# Shaping a minibinder for the ribonuclease P protein

The target was the ribonuclease P protein component from Chloroflexota.

Target sequence: MNRKYRLTNSSDFQRVRRTGKSFAHPLAILIASANDLPISRFGFTTGKALGSAVRRNRAKRLLREAIREQLTAIEPGWDIVVIARPMMIESSWSDILQAITNLLQRAGVFGK

Starting binder sequence: QELENFSEDEEEALLVLSAEFNAAKNDGGFDLADVLDSFDAALSEGKEDDDGDVRYSDDFKRLVRELRDEFRRYFQ

A model of the two together, with the target as the first chain:
Amino acid sequence: MNRKYRLTNSSDFQRVRRTGKSFAHPLAILIASANDLPISRFGFTTGKALGSAVRRNRAKRLLREAIREQLTAIEPGWDIVVIARPMMIESSWSDILQAITNLLQRAGVFGK
Amino acid sequence: QELENFSEDEEEALLVLSAEFNAAKNDGGFDLADVLDSFDAALSEGKEDDDGDVRYSDDFKRLVRELRDEFRRYFQ
Repeated sequence: MNRKYRLTNSSDFQRVRRTGKSFAHPLAILIASANDLPISRFGFTTGKALGSAVRRNRAKRLLREAIREQLTAIEPGWDIVVIARPMMIESSWSDILQAITNLLQRAGVFGK
Repeated sequence: QELENFSEDEEEALLVLSAEFNAAKNDGGFDLADVLDSFDAALSEGKEDDDGDVRYSDDFKRLVRELRDEFRRYFQ
């Protein structure tokens, strides 16, 4: 994913934490906060409960791929953080895609 | 209302803990014990993390304790 679409610094995380709305699914949590940019930006993270760095990096990669599948449908102007939950790494790709689509729809960030 | 300048790792951890708190508040499918364990893990992390050094500031740990106490009161 292009670097300009990434949330990368502590001030971005702080703003999303303070101003974002959270949406939960058994496989992931999504936080969405409006921004003033002509693009949407994405952050991917996990909790410590997911385990090793290898497992956490794999979970982040799965989340990035799921968002990439929906990227053209996502409206500009959102900062979005997605948090992998432990059950996600044991789930099928189809279930992960459904979870992410569900969360994006509930957050109201699709153009439909 | 903290004006503390937390590190990137601290802000990421707070974001995850806050998100889990909010999910438990709004979604009865969350296991409350798992969320409390996440708070306790964050408080222990500043002592013996994967790098072997204390990584979290006293101000961060104080805030995490306050959030954990608020969580407990909410679900009493």

All structures and outcomes here were computed rather than measured, with each effect judged by comparing how predicted interfaces scored.

## The loop after helix 2

The first design carried E45S, and the modelled interface improved. The binder's E45 had no lasting contact with the target, whereas serine grazed target K48, and binder V16 gained packing against target T46. So light a touch hardly explains the gain, though a smaller residue may suit this loop. This design became the template, the running best on which further mutations were made.

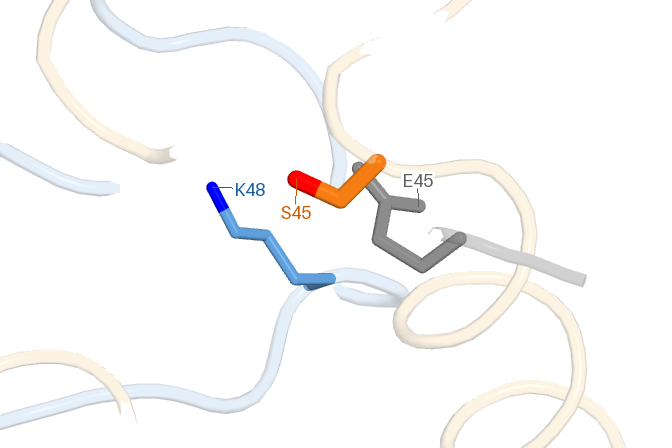
E45S beside target K48, with the old side chain in gray, the new one in orange and the target in blue. In every panel, a dashed line is a polar contact in that particular model; the description keeps to bonds found in a majority of the models.

## Along helix 1

With E11F, the modelled interface deteriorated. Binder E11 had rested against target S10 and Q14, hydrogen-bonding to Q14 and forming a salt bridge with R17. Phenylalanine preserved the packing but could make neither polar bond, which probably outweighed the contacts gained elsewhere. The template kept E11.

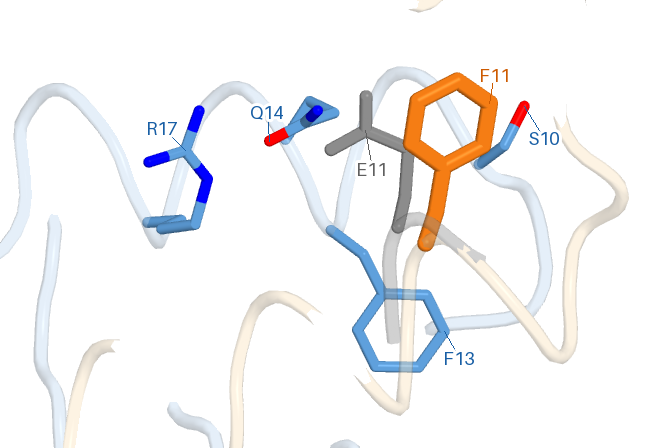
E11F among target residues S10, F13, Q14 and R17.

The next design paired S18T in helix 1 with A42T in helix 2 and was superior by the score. Like the residues they replaced, T18 lay against target R17 and T42 brushed target K48. Elsewhere, binder D53 gained a salt bridge to target R56. The local contacts offer little explanation, and neither threonine can take the credit alone. Both joined the template.

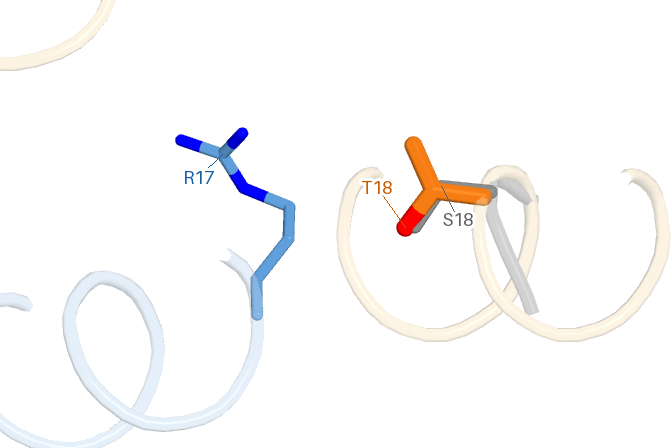
S18T next to target R17.

N5E and A23K together were predicted to diminish binding sharply. Binder position 5, in a loop, had no stable partner before or after. At position 23, alanine had only skimmed target A24 and I29, while lysine pressed against target A24 and R85, bringing positive charges together. Binder F30 also lost its packing against target I29 and R85. Repulsion and crowding were plausible causes, although this pair could not isolate them. Neither mutation was kept.

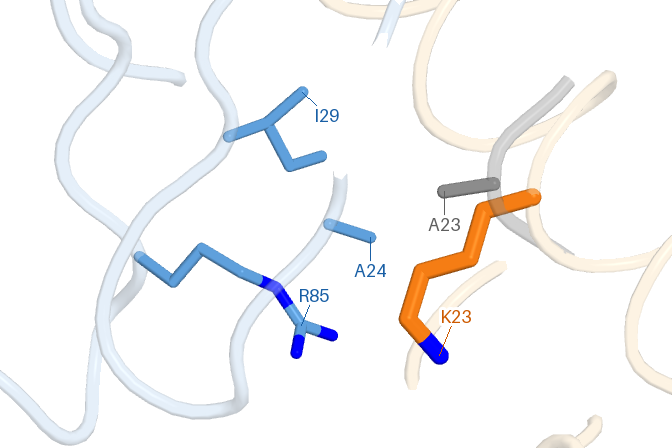
A23K with target A24, I29 and R85.

L15Q was far inferior by the score and was discarded. Binder L15 had nestled among target F13, V16, R17, I31 and V81, a largely hydrophobic patch. Glutamine lost touch with F13 and V16 there, and the hydrogen bond from binder E11 to target Q14 disappeared. Burying a polar group without bonding partners is costly, which likely explains the poor fit.

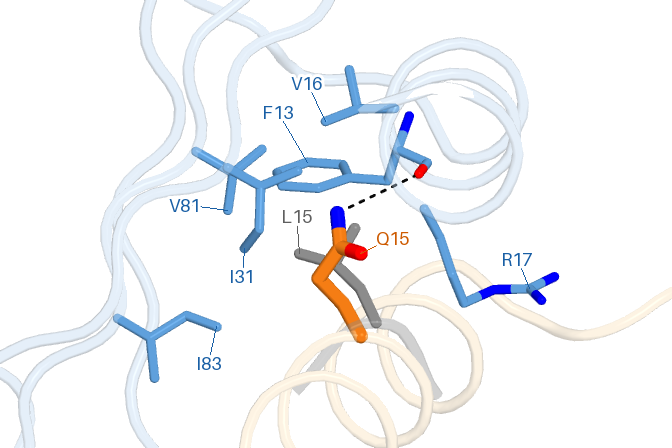
L15Q among target F13, V16, R17, I31, V81 and I83.

Combining E11L with E20F left the modelled interface about level, so the template stood. L11 retained contact with target S10 but gave up Q14 and R17. Meanwhile, F20 settled against target I29, which glutamate had scarcely reached, and binder D34 formed a salt bridge with target R85. Gains at one end of the helix may have offset losses at the other.

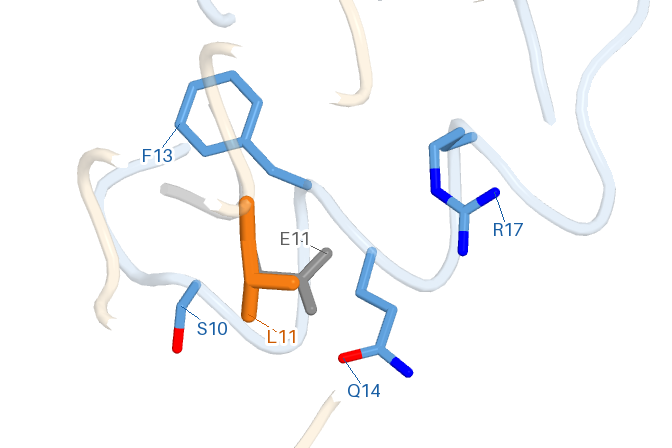
E11L with target S10, F13, Q14 and R17.

## Helix 2 and the loops

The modelled interface deteriorated under D37M and Y56E, and both were dropped. In helix 2, methionine turned a faint contact with target A49 into real packing, although binder A41 lost its own contact there. Y56, in a binder loop, had leaned on target K48, whereas glutamate found no steady partner despite its opposite charge. An aromatic ring can support a lysine's long hydrocarbon stem, so that loss may have mattered, but the mutations were not tested separately.

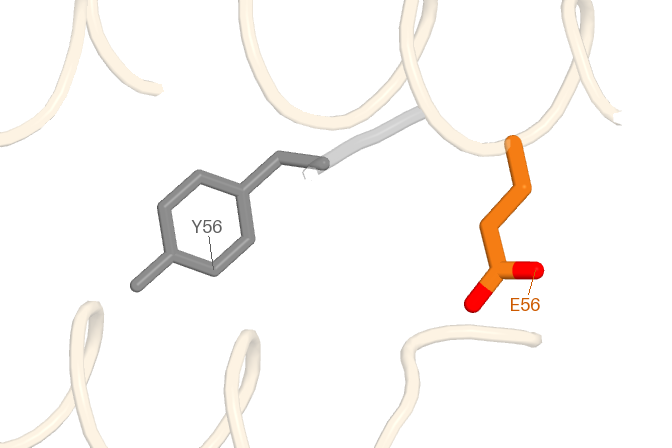
Y56E, with the old binder superimposed on the new pose.

G28P made no appreciable difference by the score and was not adopted. Neither glycine nor proline engaged the target from this loop. Binder D53 lost its salt bridges to target K48 and R56, suggesting that those pairings contributed little.

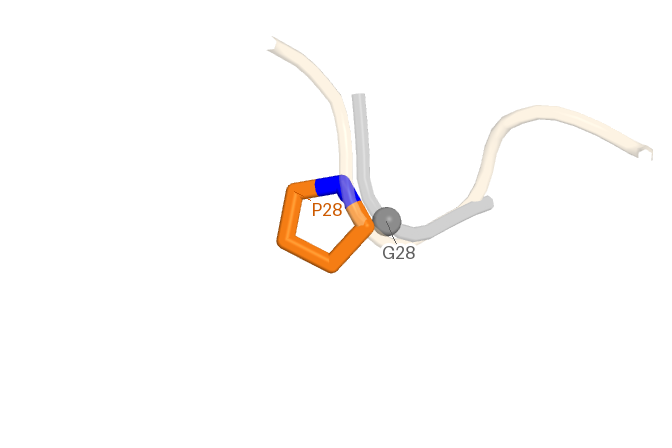
G28P, with no target residue near enough to be drawn.

E4H was predicted to leave binding much as it was. The binder's E4, in the loop before helix 1, had only brushed target Q14, and histidine made no consistent contact. There seemed little to lose here, and the template retained E4.

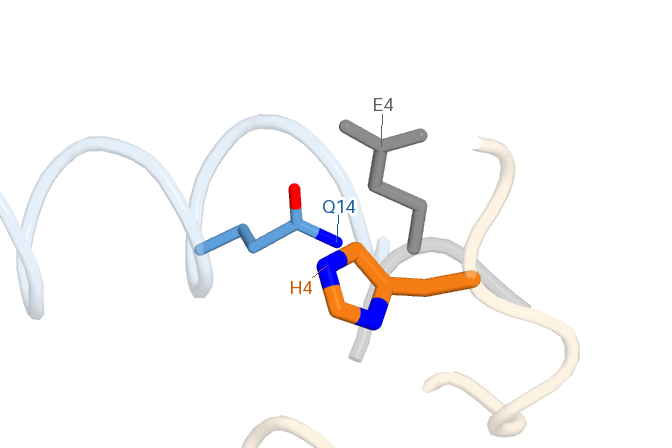
E4H alongside target Q14.

## Around the target's strands and K48

A design with E4Q and E12F was far inferior by the score, and no reliable binding pose emerged. In the template, binder E4 had grazed target Q14, while E12 in helix 1 had packed against target F13 and T45 and hydrogen-bonded to the threonine. Since position 4 had tolerated histidine, a bulky ring unable to make that bond was the likelier cause, though this remains an inference. Both mutations were set aside.

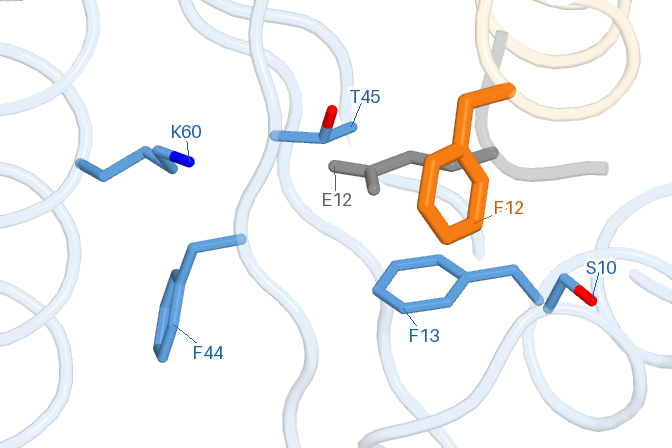
E12F with target S10, F13, F44, T45 and K60.

S45Q was predicted to diminish binding, so serine stayed. Glutamine lost the loop's light contact with target K48. Binder A41 also parted from target A49, and binder D53 from target K48 and R56. With both glutamate and glutamine trailing serine, side-chain length looked more important than charge at this position.

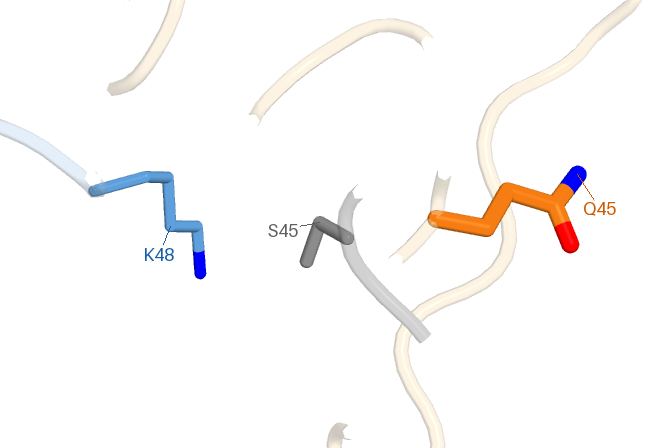
S45Q near target K48.

Together, A19V in helix 1 and S38N in helix 2 scored about the same as the template and were not carried forward. Binder A19 had contacted target I31, and valine extended this to I29 and I83. Where S38 had skimmed target A49, asparagine lay against target G47 and hydrogen-bonded to the backbone of K48 and A49. Binder D34 gained a salt bridge to target R85, but binder L15 lost target F13. The richer set of contacts brought no net benefit, perhaps because the leucine's fit suffered.

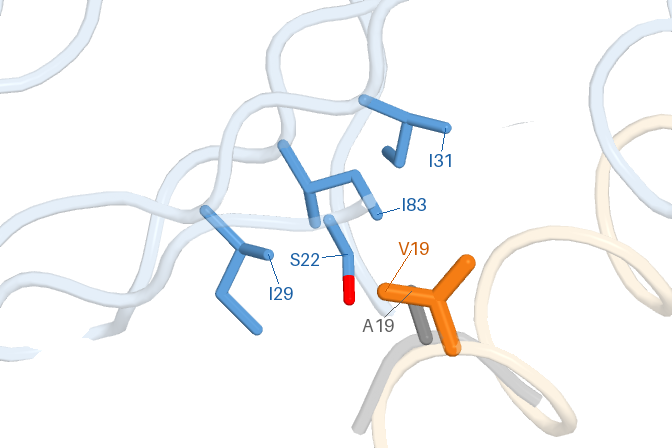
A19V among target S22, I29, I31 and I83.

On its own, A19Q caused the modelled interface to deteriorate. Glutamine kept alanine's contact with target I31, reached I83 and hydrogen-bonded to S22. However, binder L15, one helical turn away, came off target F13, V16 and I31. As with valine, extra bulk appeared to disturb that leucine, this time more extensively. Alanine remained in the template.

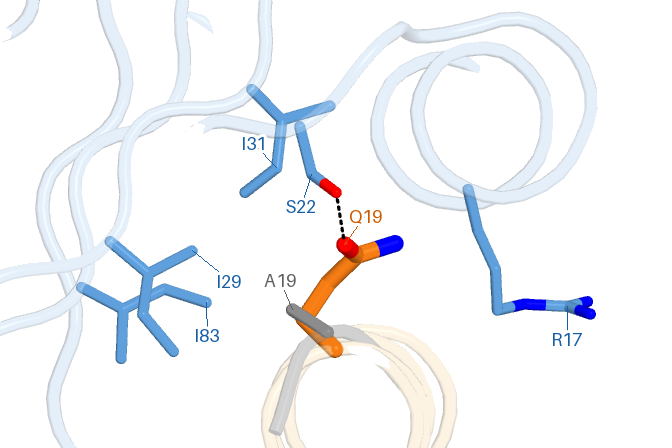
A19Q with target R17, S22, I29, I31 and I83.

T42E, in helix 2, proved inferior by the score and was left out. Threonine had only grazed target K48, while glutamate packed against it and hydrogen-bonded to its backbone. Farther away, binder E20 engaged target I29 and R85, but binder F30 lost both, and binder V16 lost target T45. The closer local grip may have shifted the binder at the expense of hydrophobic packing.

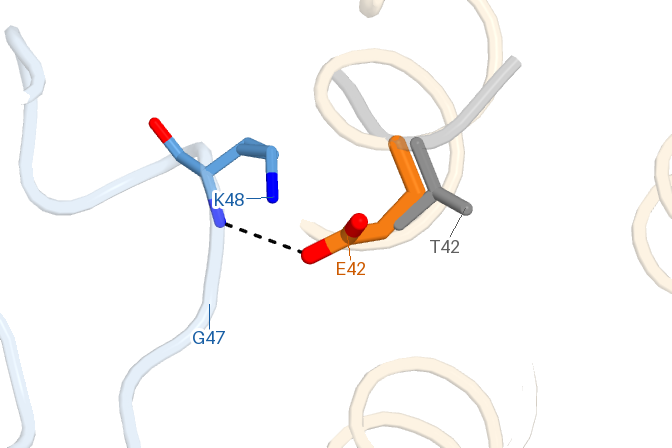
T42E beside target G47 and K48.

## The hydrophobic patch and target R85

When A23K was tried alone, the modelled interface deteriorated severely. Alanine's glancing contacts with target A24 and I29 gave way to lysine packing against both and against R85. Again binder F30 lost target I29 and R85, and binder V16 also left target T45. The lysine was therefore damaging without N5E, probably because it put a long, positive side chain beside an arginine and displaced the phenylalanine. The template kept A23.

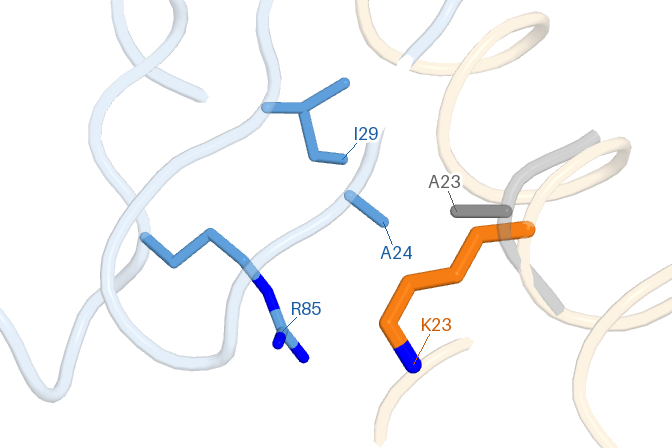
A23K next to target A24, I29 and R85.

L15D was predicted to diminish binding greatly and was rejected. The variant could not be placed on the target with confidence, leaving no new contacts to interpret. Leucine had filled the patch formed by target F13, V16, I31 and V81, beside R17. Aspartate is shorter and charged, and together with the glutamine result, this suggested that the site needs a hydrophobic occupant.

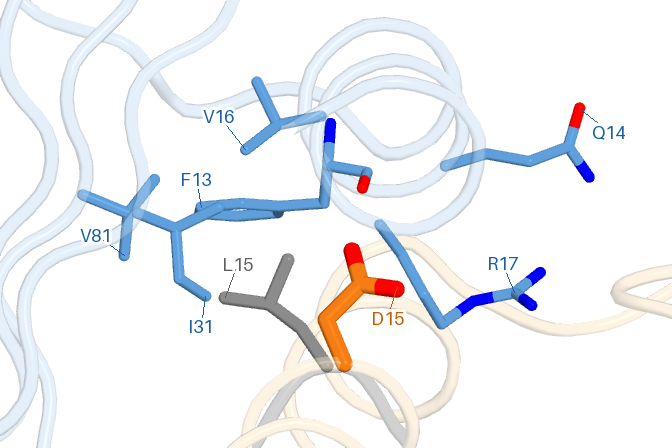
L15D overlaid on the earlier design's pose, with target F13, Q14, V16, R17, I31 and V81.

D34E, in helix 2, was predicted to boost binding and entered the template. Aspartate had scarcely reached target R85, whereas glutamate formed a salt bridge with it and rested against target P86. The extra methylene group probably let the same charge reach its partner more comfortably. The gain came even though binder A41 lost its packing with target A49 and binder D53 lost its salt bridge to target K48.

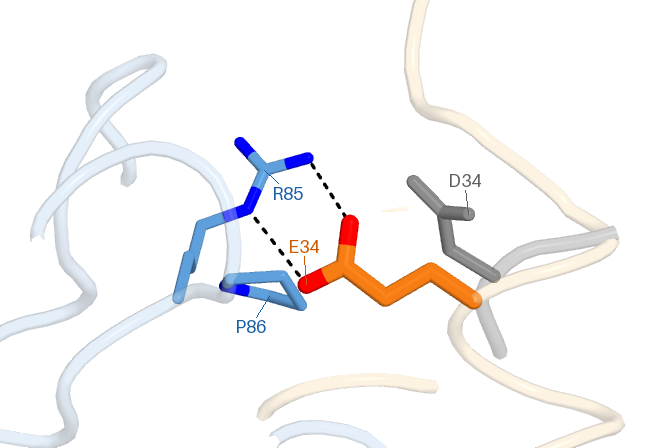
D34E with target R85 and P86.

## The whole interface

The best design overall carried S18T, D34E, A42T and E45S. It was far superior to the starting binder by the score, and its interface was predicted with confidence.

Final binder sequence: QELENFSEDEEEALLVLTAEFNAAKNDGGFDLAEVLDSFDATLSSGKEDDDGDVRYSDDFKRLVRELRDEFRRYFQ

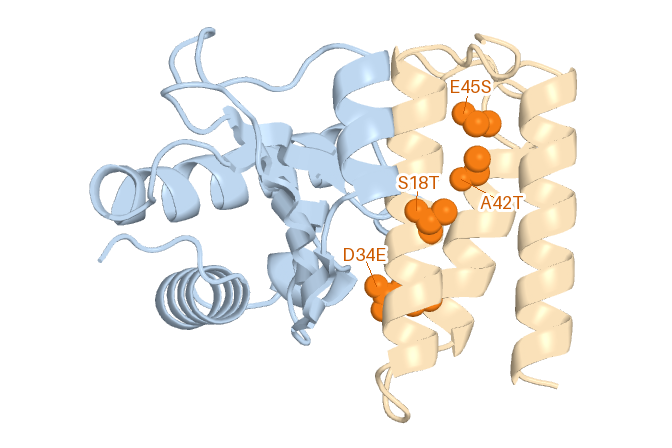
The final complex, with the target in pale blue, the binder in pale orange and the side chains that differ from the start as orange spheres.

The predictions favored a hydrophobic center on helix 1. Binder L15 anchored it against target F13, V16, R17, I31, V81 and I83, with binder V16 alongside on target T45 and I83. Small alanines suited binder positions 19 and 23, apparently leaving room for L15 and for F30, which covered target I29 and R85. Valine at 19 was tolerated in combination with S38N.

Around that center, the models favored glutamates within reach of polar partners: binder E11 for target Q14 and R17, binder E34 for target R85, and probably binder E12 for target T45. They also preferred a short serine at binder position 45 and threonines at 18 and 42, which were introduced only as a pair. Binder A41 and Y56 packed against target K48, with the tyrosine adding a hydrogen bond.

The predictions argued most strongly against polar or charged residues at binder position 15 and lysine at 23, and also against phenylalanine at 11, glutamine at 19 or 45, and glutamate at 42. None of the designs whose new contacts came at the expense of L15 or F30 was predicted to bind better.